Interviewer: Which surface of the target does the binder cover?

Designer: Mostly the strands of a PilZ domain-containing protein from an unclassified Nitrospira, plus neighbouring loops. The binder, an 87-residue minibinder, meets them with its third and fourth helices and the loop that follows. All structures and binding outcomes here are computed, not measured.

Interviewer: The target is MEKRASERVPYSLDAKIISAGKTYDGSIENVSEGGIEYLMTSLVETPKHFIPDKVIEINFQIPSGEILHLTCQVKWYVEVDPHDRKLMLGMKIIDPHQRYKELLRNLSN

The starting binder, our first parent, is DILDLILELFEDDEELRRFFREMEESPAFDNFQNNLQNMIRNFYENNGGGATEEEMEEFVRELRRMARAFRRYFRGSDFFARARRRQ

Folding the sequences together gives this model.
């Protein structure tokens, strides 16, 4: 069956974001063929590094031990915990590679 | 009006509509409103005011994702639930 590019699948996995030379910790919360929602757990002093259209990198280790690297464009962010300044990011994946597409197919079974 | 836009996007989800009506009084809504306005501004700038139907549909989908993510992950949603149970 074909899977629509916008269909989101729950997927919880620790991941790192690199933006403007800084590394941030957090977790992937759901994925699609072209998008990721990510909950940042690092303290962010200023959200300027995550404004819409900013291009960032996300890295994570899948169960096989392989580390995947994806280039993403920020579509939106929201502050979800004003006390801890936690951000939720919505990202579009730029040119998702075959290994990511394989991961998504395995999650959609 | 940002609240009106949100309520229009979720005509068939009364729990989400109630969440945003309650949130309107909160400083956290100001932050959400600013982020939504930034998203709208970037869409306009990227499309020069001439978006195709597909581009508009994708934009609306992302607006809905942002609103749903905010409700789902907002730490204050636990706070609202506890307040209701006390009453």
């Amino acid at each position: 069956m074909e899977k629509r590019a916008s269909e989101r699948v729950p997927y919880s996995l620790d991941a790192k974001i690199i933006s403007a030379g800084k590394t941030y910790d957090g977790s992937i919360e759901n994925v699609s063929e072209g998008g990721i929602e990510y909950l940042m757990t690092s303290l962010v002093e200023t959200p300027k590094h995550f404004i819409p259209d900013k291009v960032i990198e996300i890295n994570f280790q899948i169960p096989s031990g392989e580390i995947l690297h994806l280039t993403c464009q920020v579509k939106w962010y929201v502050e979800v915990d004003p006390h801890d300044r936690k951000l939720m990011l919505g990202m579009k994946i730029i040119d998702p590679h075959q290994r990511y597409k394989e991961l998504l197919r395995n999650l959609s079974n | 009006d940002i609240l009106d836009l949100i309520l229009e996007l979720f005509e068939d989800d009364e729990e989400l509509r109630r969440f945003f009506r309650e949130m309107e009084e909160s400083p956290a809504f100001d932050n959400f409103q600013n982020n939504l306005q930034n998203m709208i501004r970037n869409f306009y700038e990227n499309n020069g005011g001439g978006a195709t139907e597909e581009e508009m549909e994708e934009f609306v989908r992302e607006l809905r994702r942002m609103a749903r993510a905010f409700r789902r992950y907002f730490r204050g949603s636990d706070f609202f639930a506890r307040a209701r149970r006390r009453q």

In helix 4, binder Glu62 hydrogen-bonds to target Trp76, while Met66 rests against target Trp76 and Val78. Should I worry about Glu62Asp with Met66Gln?

Designer: Yes, binding is predicted to worsen sharply, with no reliable pose. Asp may fall short of the indole, and Gln puts a polar amide on a greasy patch.

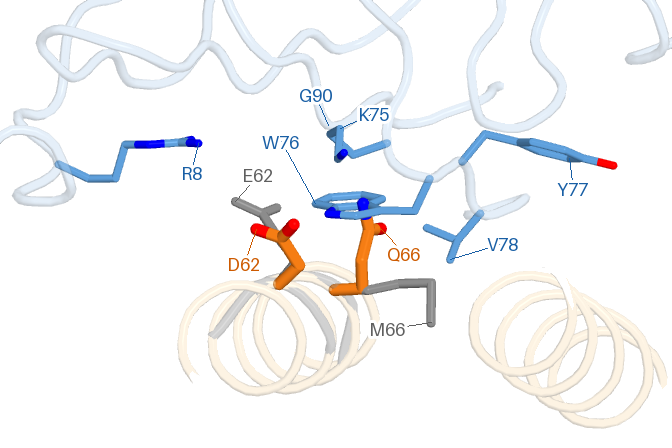
Met66Gln and Glu62Asp overlaid on the parent's pose near target Trp76 and Val78, with old side chains gray, new ones orange and target residues blue. Throughout, dashed lines are the polar contacts of just the one model drawn; the discussion ignores those that don't recur across predictions.

Interviewer: Binder Met39, in helix 3, also touches target Trp76. Met39Val with Met66Gln would impair recognition. True?

Designer: True, severely, in the prediction. No convincing complex forms, and the recurring Gln66 is the natural suspect.

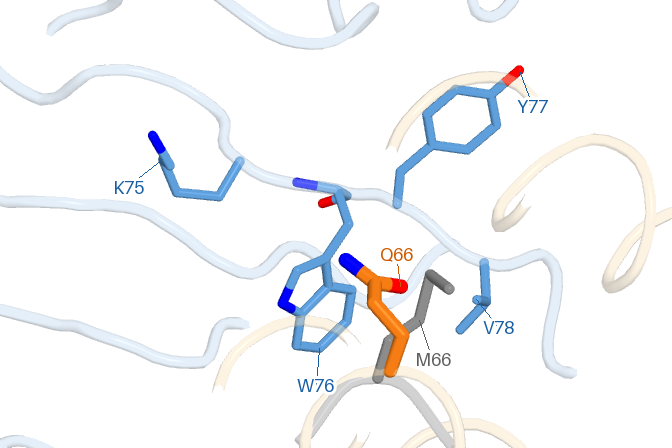
Met66Gln overlaid on the parent's pose beside target Trp76 and Val78.

Interviewer: Binder Phe70 shares target Val78 with Met66. Does Met66Tyr with Phe70Asn keep, gain or lose binding?

Designer: It likely loses a great deal, and its placement is uncertain. A rigid ring and a small amide may cover Val78 poorly.

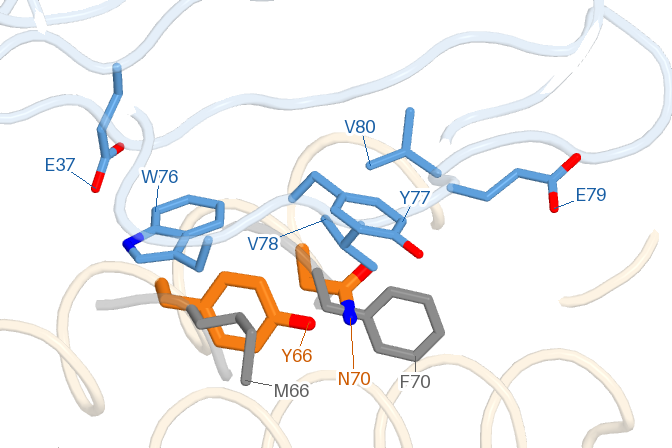
Met66Tyr and Phe70Asn near target Trp76 and Val78.

Interviewer: Binder Glu58, in helix 4, grazes target Lys92. Is Glu58Ile risky alongside Glu62Gln, at the Trp76 hydrogen bond?

Designer: Yes, predicted binding drops. Gln62 keeps that bond, but Ile58 finds no steady partner, and binder Asn42 leaves target Pro52. Removing two negative charges near target lysines may be the cost.

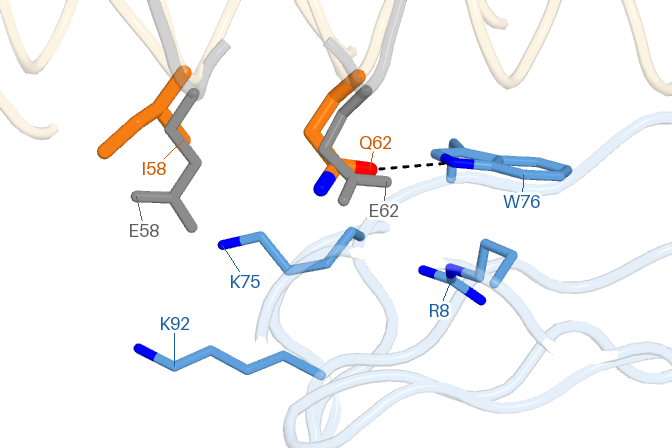
Glu62Gln and Glu58Ile near target Lys75, Trp76 and Lys92.

Interviewer: Binder Arg61 brushes target Ser6. Arg61Asp, with Met66Trp and Phe70Leu over target Val78, would impair recognition. True?

Designer: True, the predicted loss is large, without a dependable pose. Trp may be too bulky here, though three mutations blur the cause.

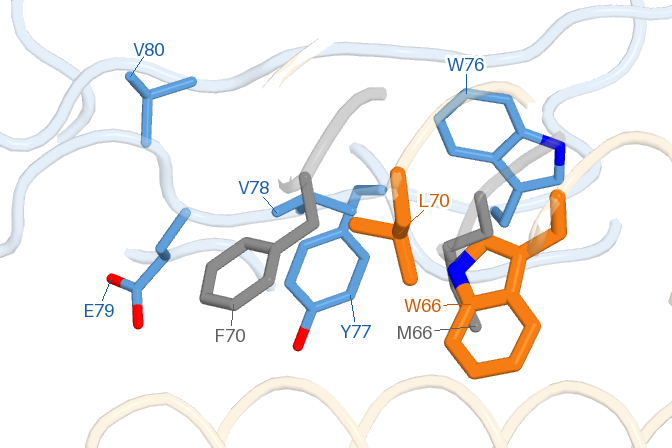
Met66Trp and Phe70Leu near target Trp76 and Val78.

Interviewer: Binder Arg65 hydrogen-bonds to the target's Ser6 backbone and lies against its Trp76 and like-charged Arg8. What is expected of Arg65Asn with Met66Ser?

Designer: A heavy loss, with no settled docking. Both replacements are short and polar, probably uncovering Trp76.

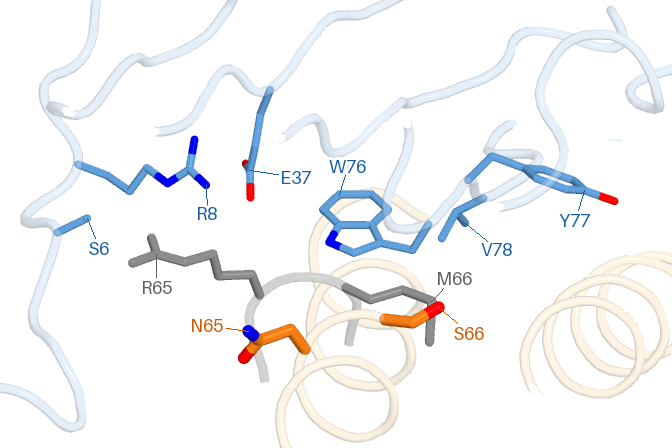
Arg65Asn and Met66Ser near target Ser6, Arg8 and Trp76.

Interviewer: In the binder's loop, Phe74 touches target Val80 and Pro82. Arg75 bonds backbone to backbone with that valine and forms a salt bridge with target Asp81. Could Phe74Asn with Arg75Ser hurt?

Designer: Yes, modelled binding weakens. Asn74 only skims the target, Ser75 has no steady contact, and binder Tyr73 stops leaning on target Glu29. The loop seems to lose both nonpolar and electrostatic grip.

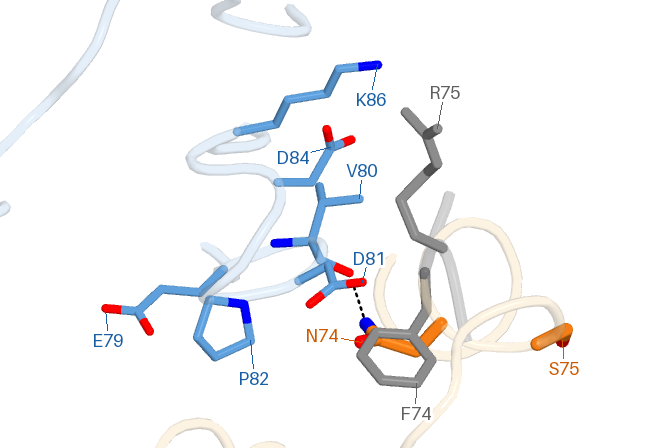
Phe74Asn and Arg75Ser near target Val80, Asp81 and Pro82.

Interviewer: In binder helix 3, Phe32 touches target Val78, and Asn35 hydrogen-bonds to target Tyr77. Phe32Asn, Asn35Asp and Met66Ala would impair recognition. True?

Designer: True, greatly, according to the model, which cannot place the binder confidently. Val78 probably loses cover, and Asp lacks Asn's hydrogen-bond donor.

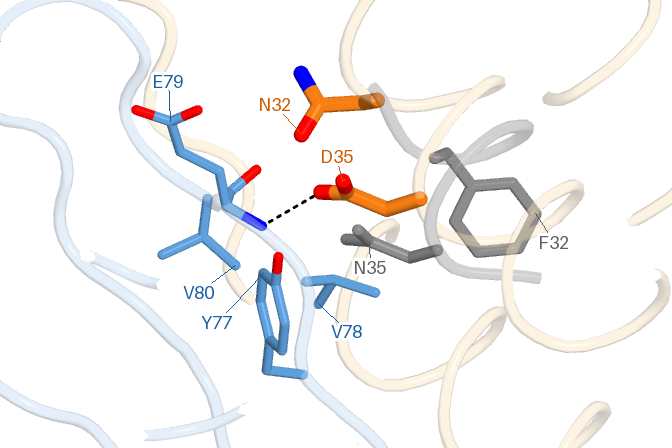
Asn35Asp and Phe32Asn near target Tyr77 and Val78.

Interviewer: Binder Asn31 hydrogen-bonds to target Glu79, and Ala69 sits against target Trp76. Where does Asn31Ile with Ala69Ser leave binding?

Designer: Predicted to be much weaker, with no trustworthy pose. Ile cannot make that bond, and Ser brings a hydroxyl to a nonpolar contact. Either could matter.

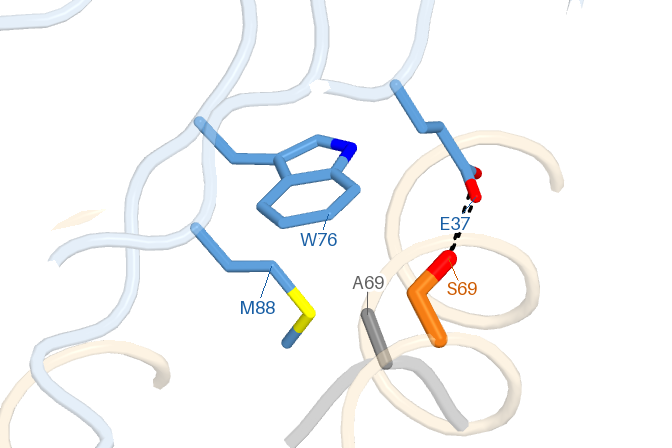
Ala69Ser near target Glu37, Trp76 and Met88.

Interviewer: Binder Asn42 touches target Pro52. Should Asn42Leu with Met66Ile concern me?

Designer: Yes, predicted binding falls steeply, and the pose is unresolved. Ile is hydrophobic but branched, so position 66 may need Met's flexible shape, unless Leu42 is responsible.

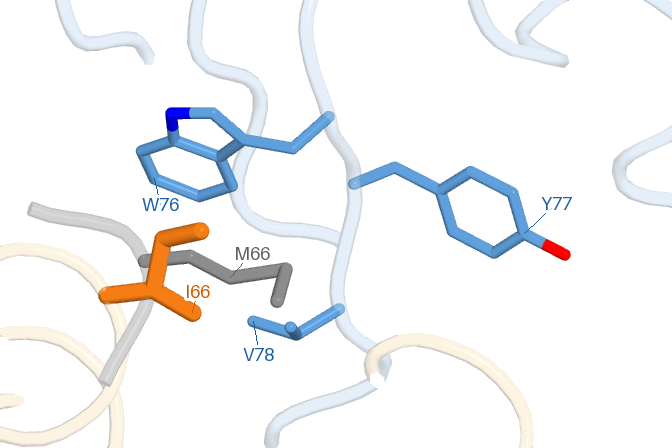
Met66Ile beside target Trp76 and Val78.

Interviewer: Phe70Ile and Phe74Tyr, changing the rings on target Val78 and Val80, would impair recognition. True?

Designer: True, as modelled. Ile70 still reaches Val78, but binder Phe32 loses it, and Tyr74 makes only glancing contact. Binder Glu58 gains a salt bridge to target Lys75, while two hydrogen bonds elsewhere disappear. The interface seems to shift.

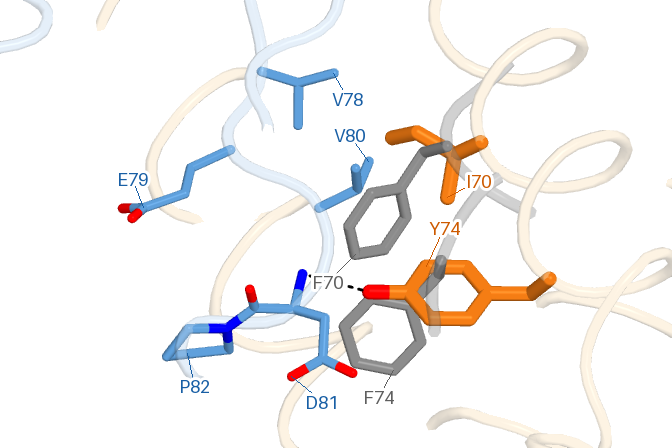
Phe74Tyr and Phe70Ile near target Val78 and Val80.

Interviewer: In helix 3, binder Leu36 has no steady target contact, and Asn46 hydrogen-bonds to target Asp53. What about Leu36Ala and Asn46Lys with Phe74Tyr?

Designer: A likely gain, and this becomes the parent. Lys46 forms a salt bridge with Asp53, despite target Lys75 nearby. Tyr74 rests on target Val80 and Pro82, Ala36 stays uninvolved, and binder Glu62 adds a backbone hydrogen bond to target Trp76. The charge pair may help, but nothing isolates it.

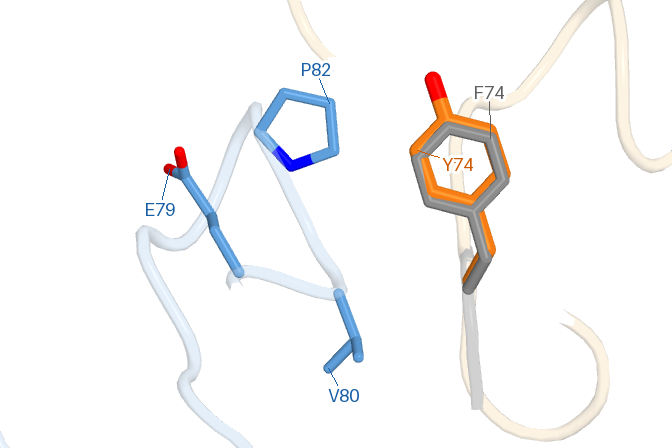
Phe74Tyr near target Val80 and Pro82.

Interviewer: Is there danger in Glu62Met with Phe70Val, at the contacts with target Trp76 and Val78?

Designer: Yes, predicted binding declines. Met62 lies against target Lys75 without the Trp76 hydrogen bonds, a plausible cause. Val70 still touches Val78, but binder Phe32 again loses it.

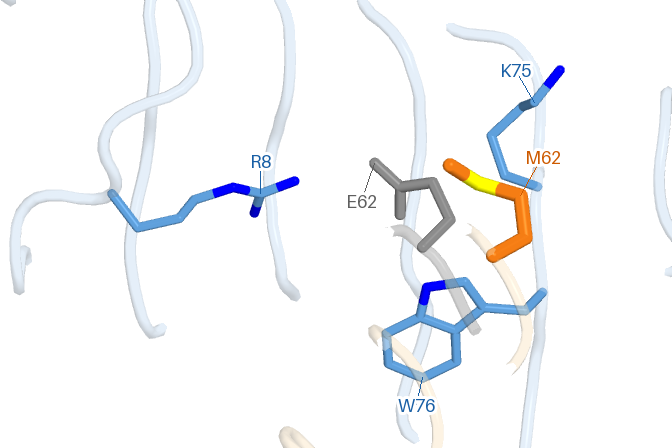
Glu62Met near target Lys75 and Trp76.

Interviewer: Binder Asn38, in helix 3, just reaches target Pro52, as Glu58 does target Lys92. Asn38Leu with Glu58Asp would impair recognition. True?

Designer: Not true; predicted recognition improves, giving a new parent. Leu38 nestles against target Ile51, Pro52 and Tyr77, a nonpolar patch that should suit it. Asp58 pairs with target Lys75, and binder Asn35 bonds to the target's Glu79 backbone. Either mutation could contribute.

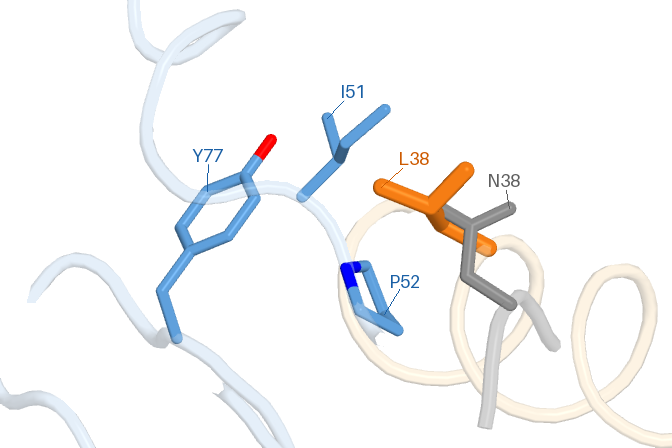
Asn38Leu near target Ile51, Pro52 and Tyr77.

Interviewer: How does Met39Val, at target Trp76, fare with Asp58Glu, at that Lys75 salt bridge?

Designer: It is expected to gain binding and becomes the parent. Val39 and Glu58 keep those contacts, while Leu38 loses target Ile51, so the contacts don't explain the gain. Val39 being tolerated here points further toward Gln66 in the earlier pairing.

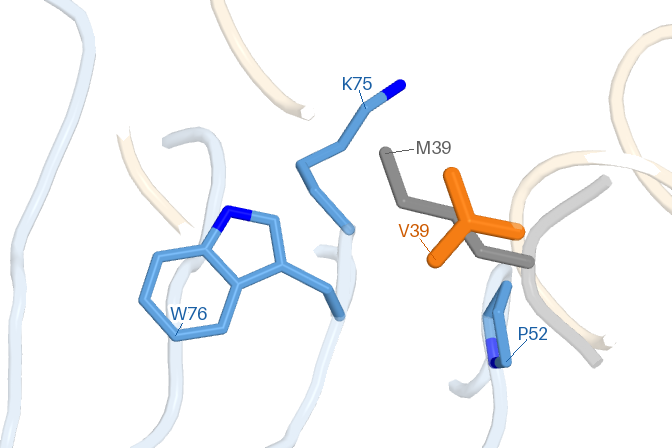
Met39Val near target Lys75 and Trp76.

Interviewer: Binder Tyr73, in helix 4, hydrogen-bonds to target Glu29 and touches target Val80 and Met88. Should I fear Tyr73Leu with Met66Gln?

Designer: Yes, the predicted loss is severe, with no credible pose. Leu lacks the ring and hydroxyl, but Gln66 may be enough to explain it.

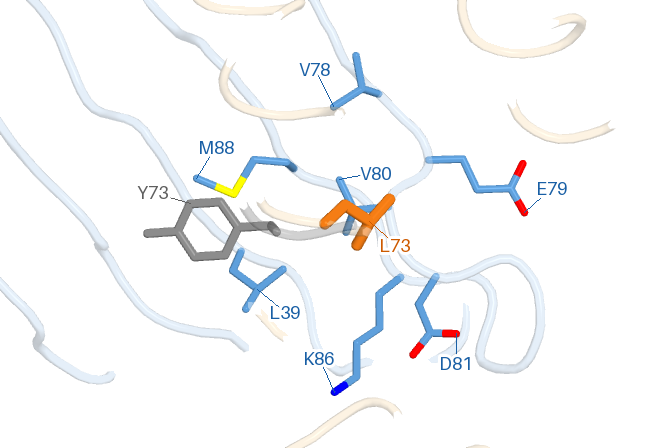
Tyr73Leu overlaid on the parent's pose near target Val80 and Met88.

Interviewer: Binder Glu14, in helix 2, and Pro27, in helix 3, have no steady target contacts. Glu14Pro with Pro27Glu would impair recognition. True?

Designer: Not true; predicted recognition holds about steady, probably because both remain off the interface. The parent stays.

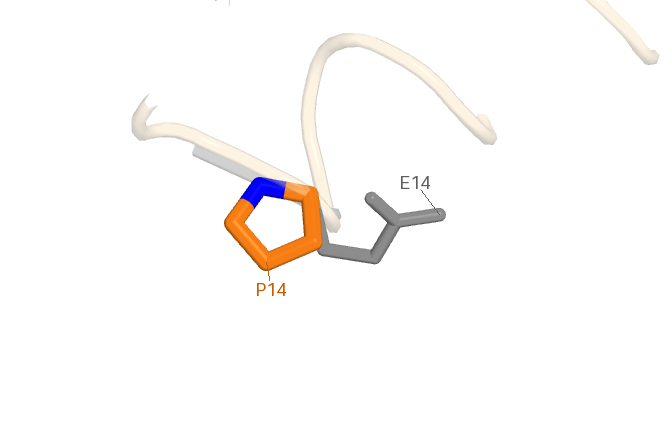
Glu14Pro, with no target residue close enough to draw.

Interviewer: Binder Asn35 now touches target Tyr77, Val78 and Glu79, and Arg61 still brushes target Ser6. What follows from Asn35Ser, Arg61His and Met66Glu?

Designer: Likely a major loss, with no clear docking. Burying a charge against target Trp76 and Val78 should be costly, though the other mutations may add to it.

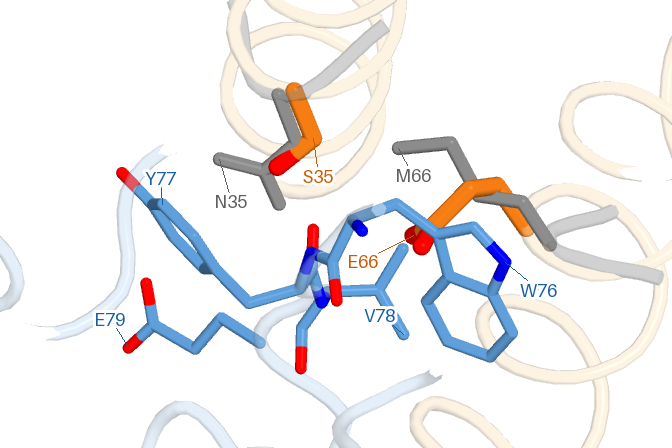
Asn35Ser and Met66Glu overlaid on the parent's pose near target Trp76 and Val78.

Interviewer: Might Asn31Arg with Lys46Asn wreck binding, given the hydrogen bond to target Glu79 and the salt bridge to target Asp53?

Designer: No, predicted binding is about unchanged, and the parent stays. Arg31 lies against Glu79, and Asn46 hydrogen-bonds to Asp53. The salt bridge looks dispensable, unless Arg31 compensates.

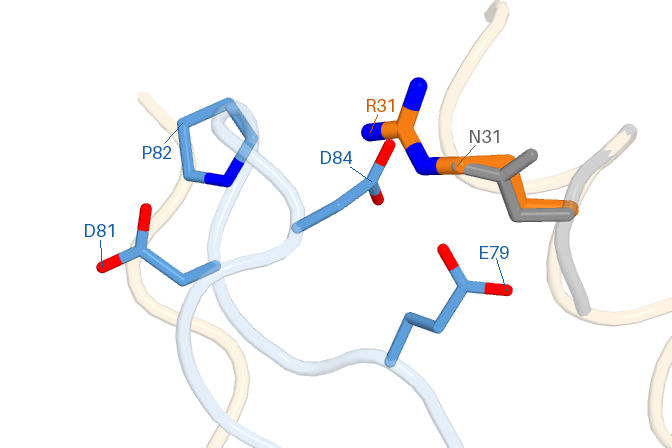
Asn31Arg near target Glu79 and Asp81.

Interviewer: Which design is best overall?

Designer: The one carrying Leu36Ala, Asn38Leu, Met39Val, Asn46Lys and Phe74Tyr, predicted to bind far better than the start, with a confidently modelled interface. Its sequence is DILDLILELFEDDEELRRFFREMEESPAFDNFQNNAQLVIRNFYEKNGGGATEEEMEEFVRELRRMARAFRRYYRGSDFFARARRRQ

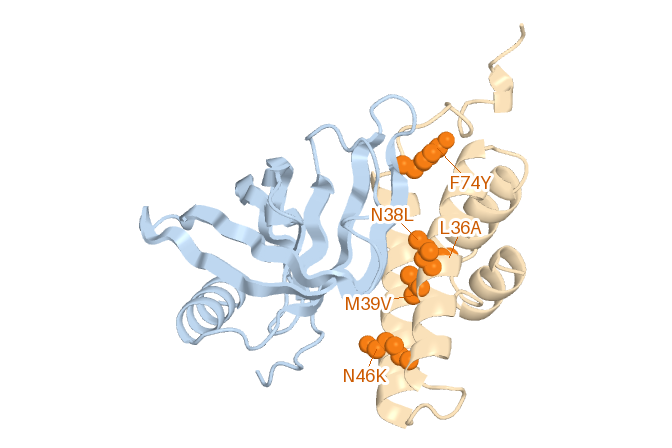
The final complex, with the target pale blue, the binder pale orange and changed side chains as orange spheres.

Interviewer: So what does this target want from a binder?

Designer: The predictions favor nonpolar cover for target Trp76 and Val78, from binder Phe32, Val39, Ala69 and especially Met66. Every variant replacing Met66 fares far worse, although none changes it alone. They also favor Leu38 against target Pro52 and Tyr77, and aromatic rings at binder positions 70, 73 and 74, though 70 and 74 lack steady contacts in the final model.

Around that core, they favor binder Glu62 bonding to target Trp76, an acid at 58 for target Lys75, and hydrogen-bond donors at 31, 35 and 46 for target Glu79 and Asp53. Binder Arg65 and Arg75 are worth keeping at the edges. The changes to avoid are shrinking those rings, removing the helix 4 acids, and putting small polar or charged side chains over target Trp76 and Val78.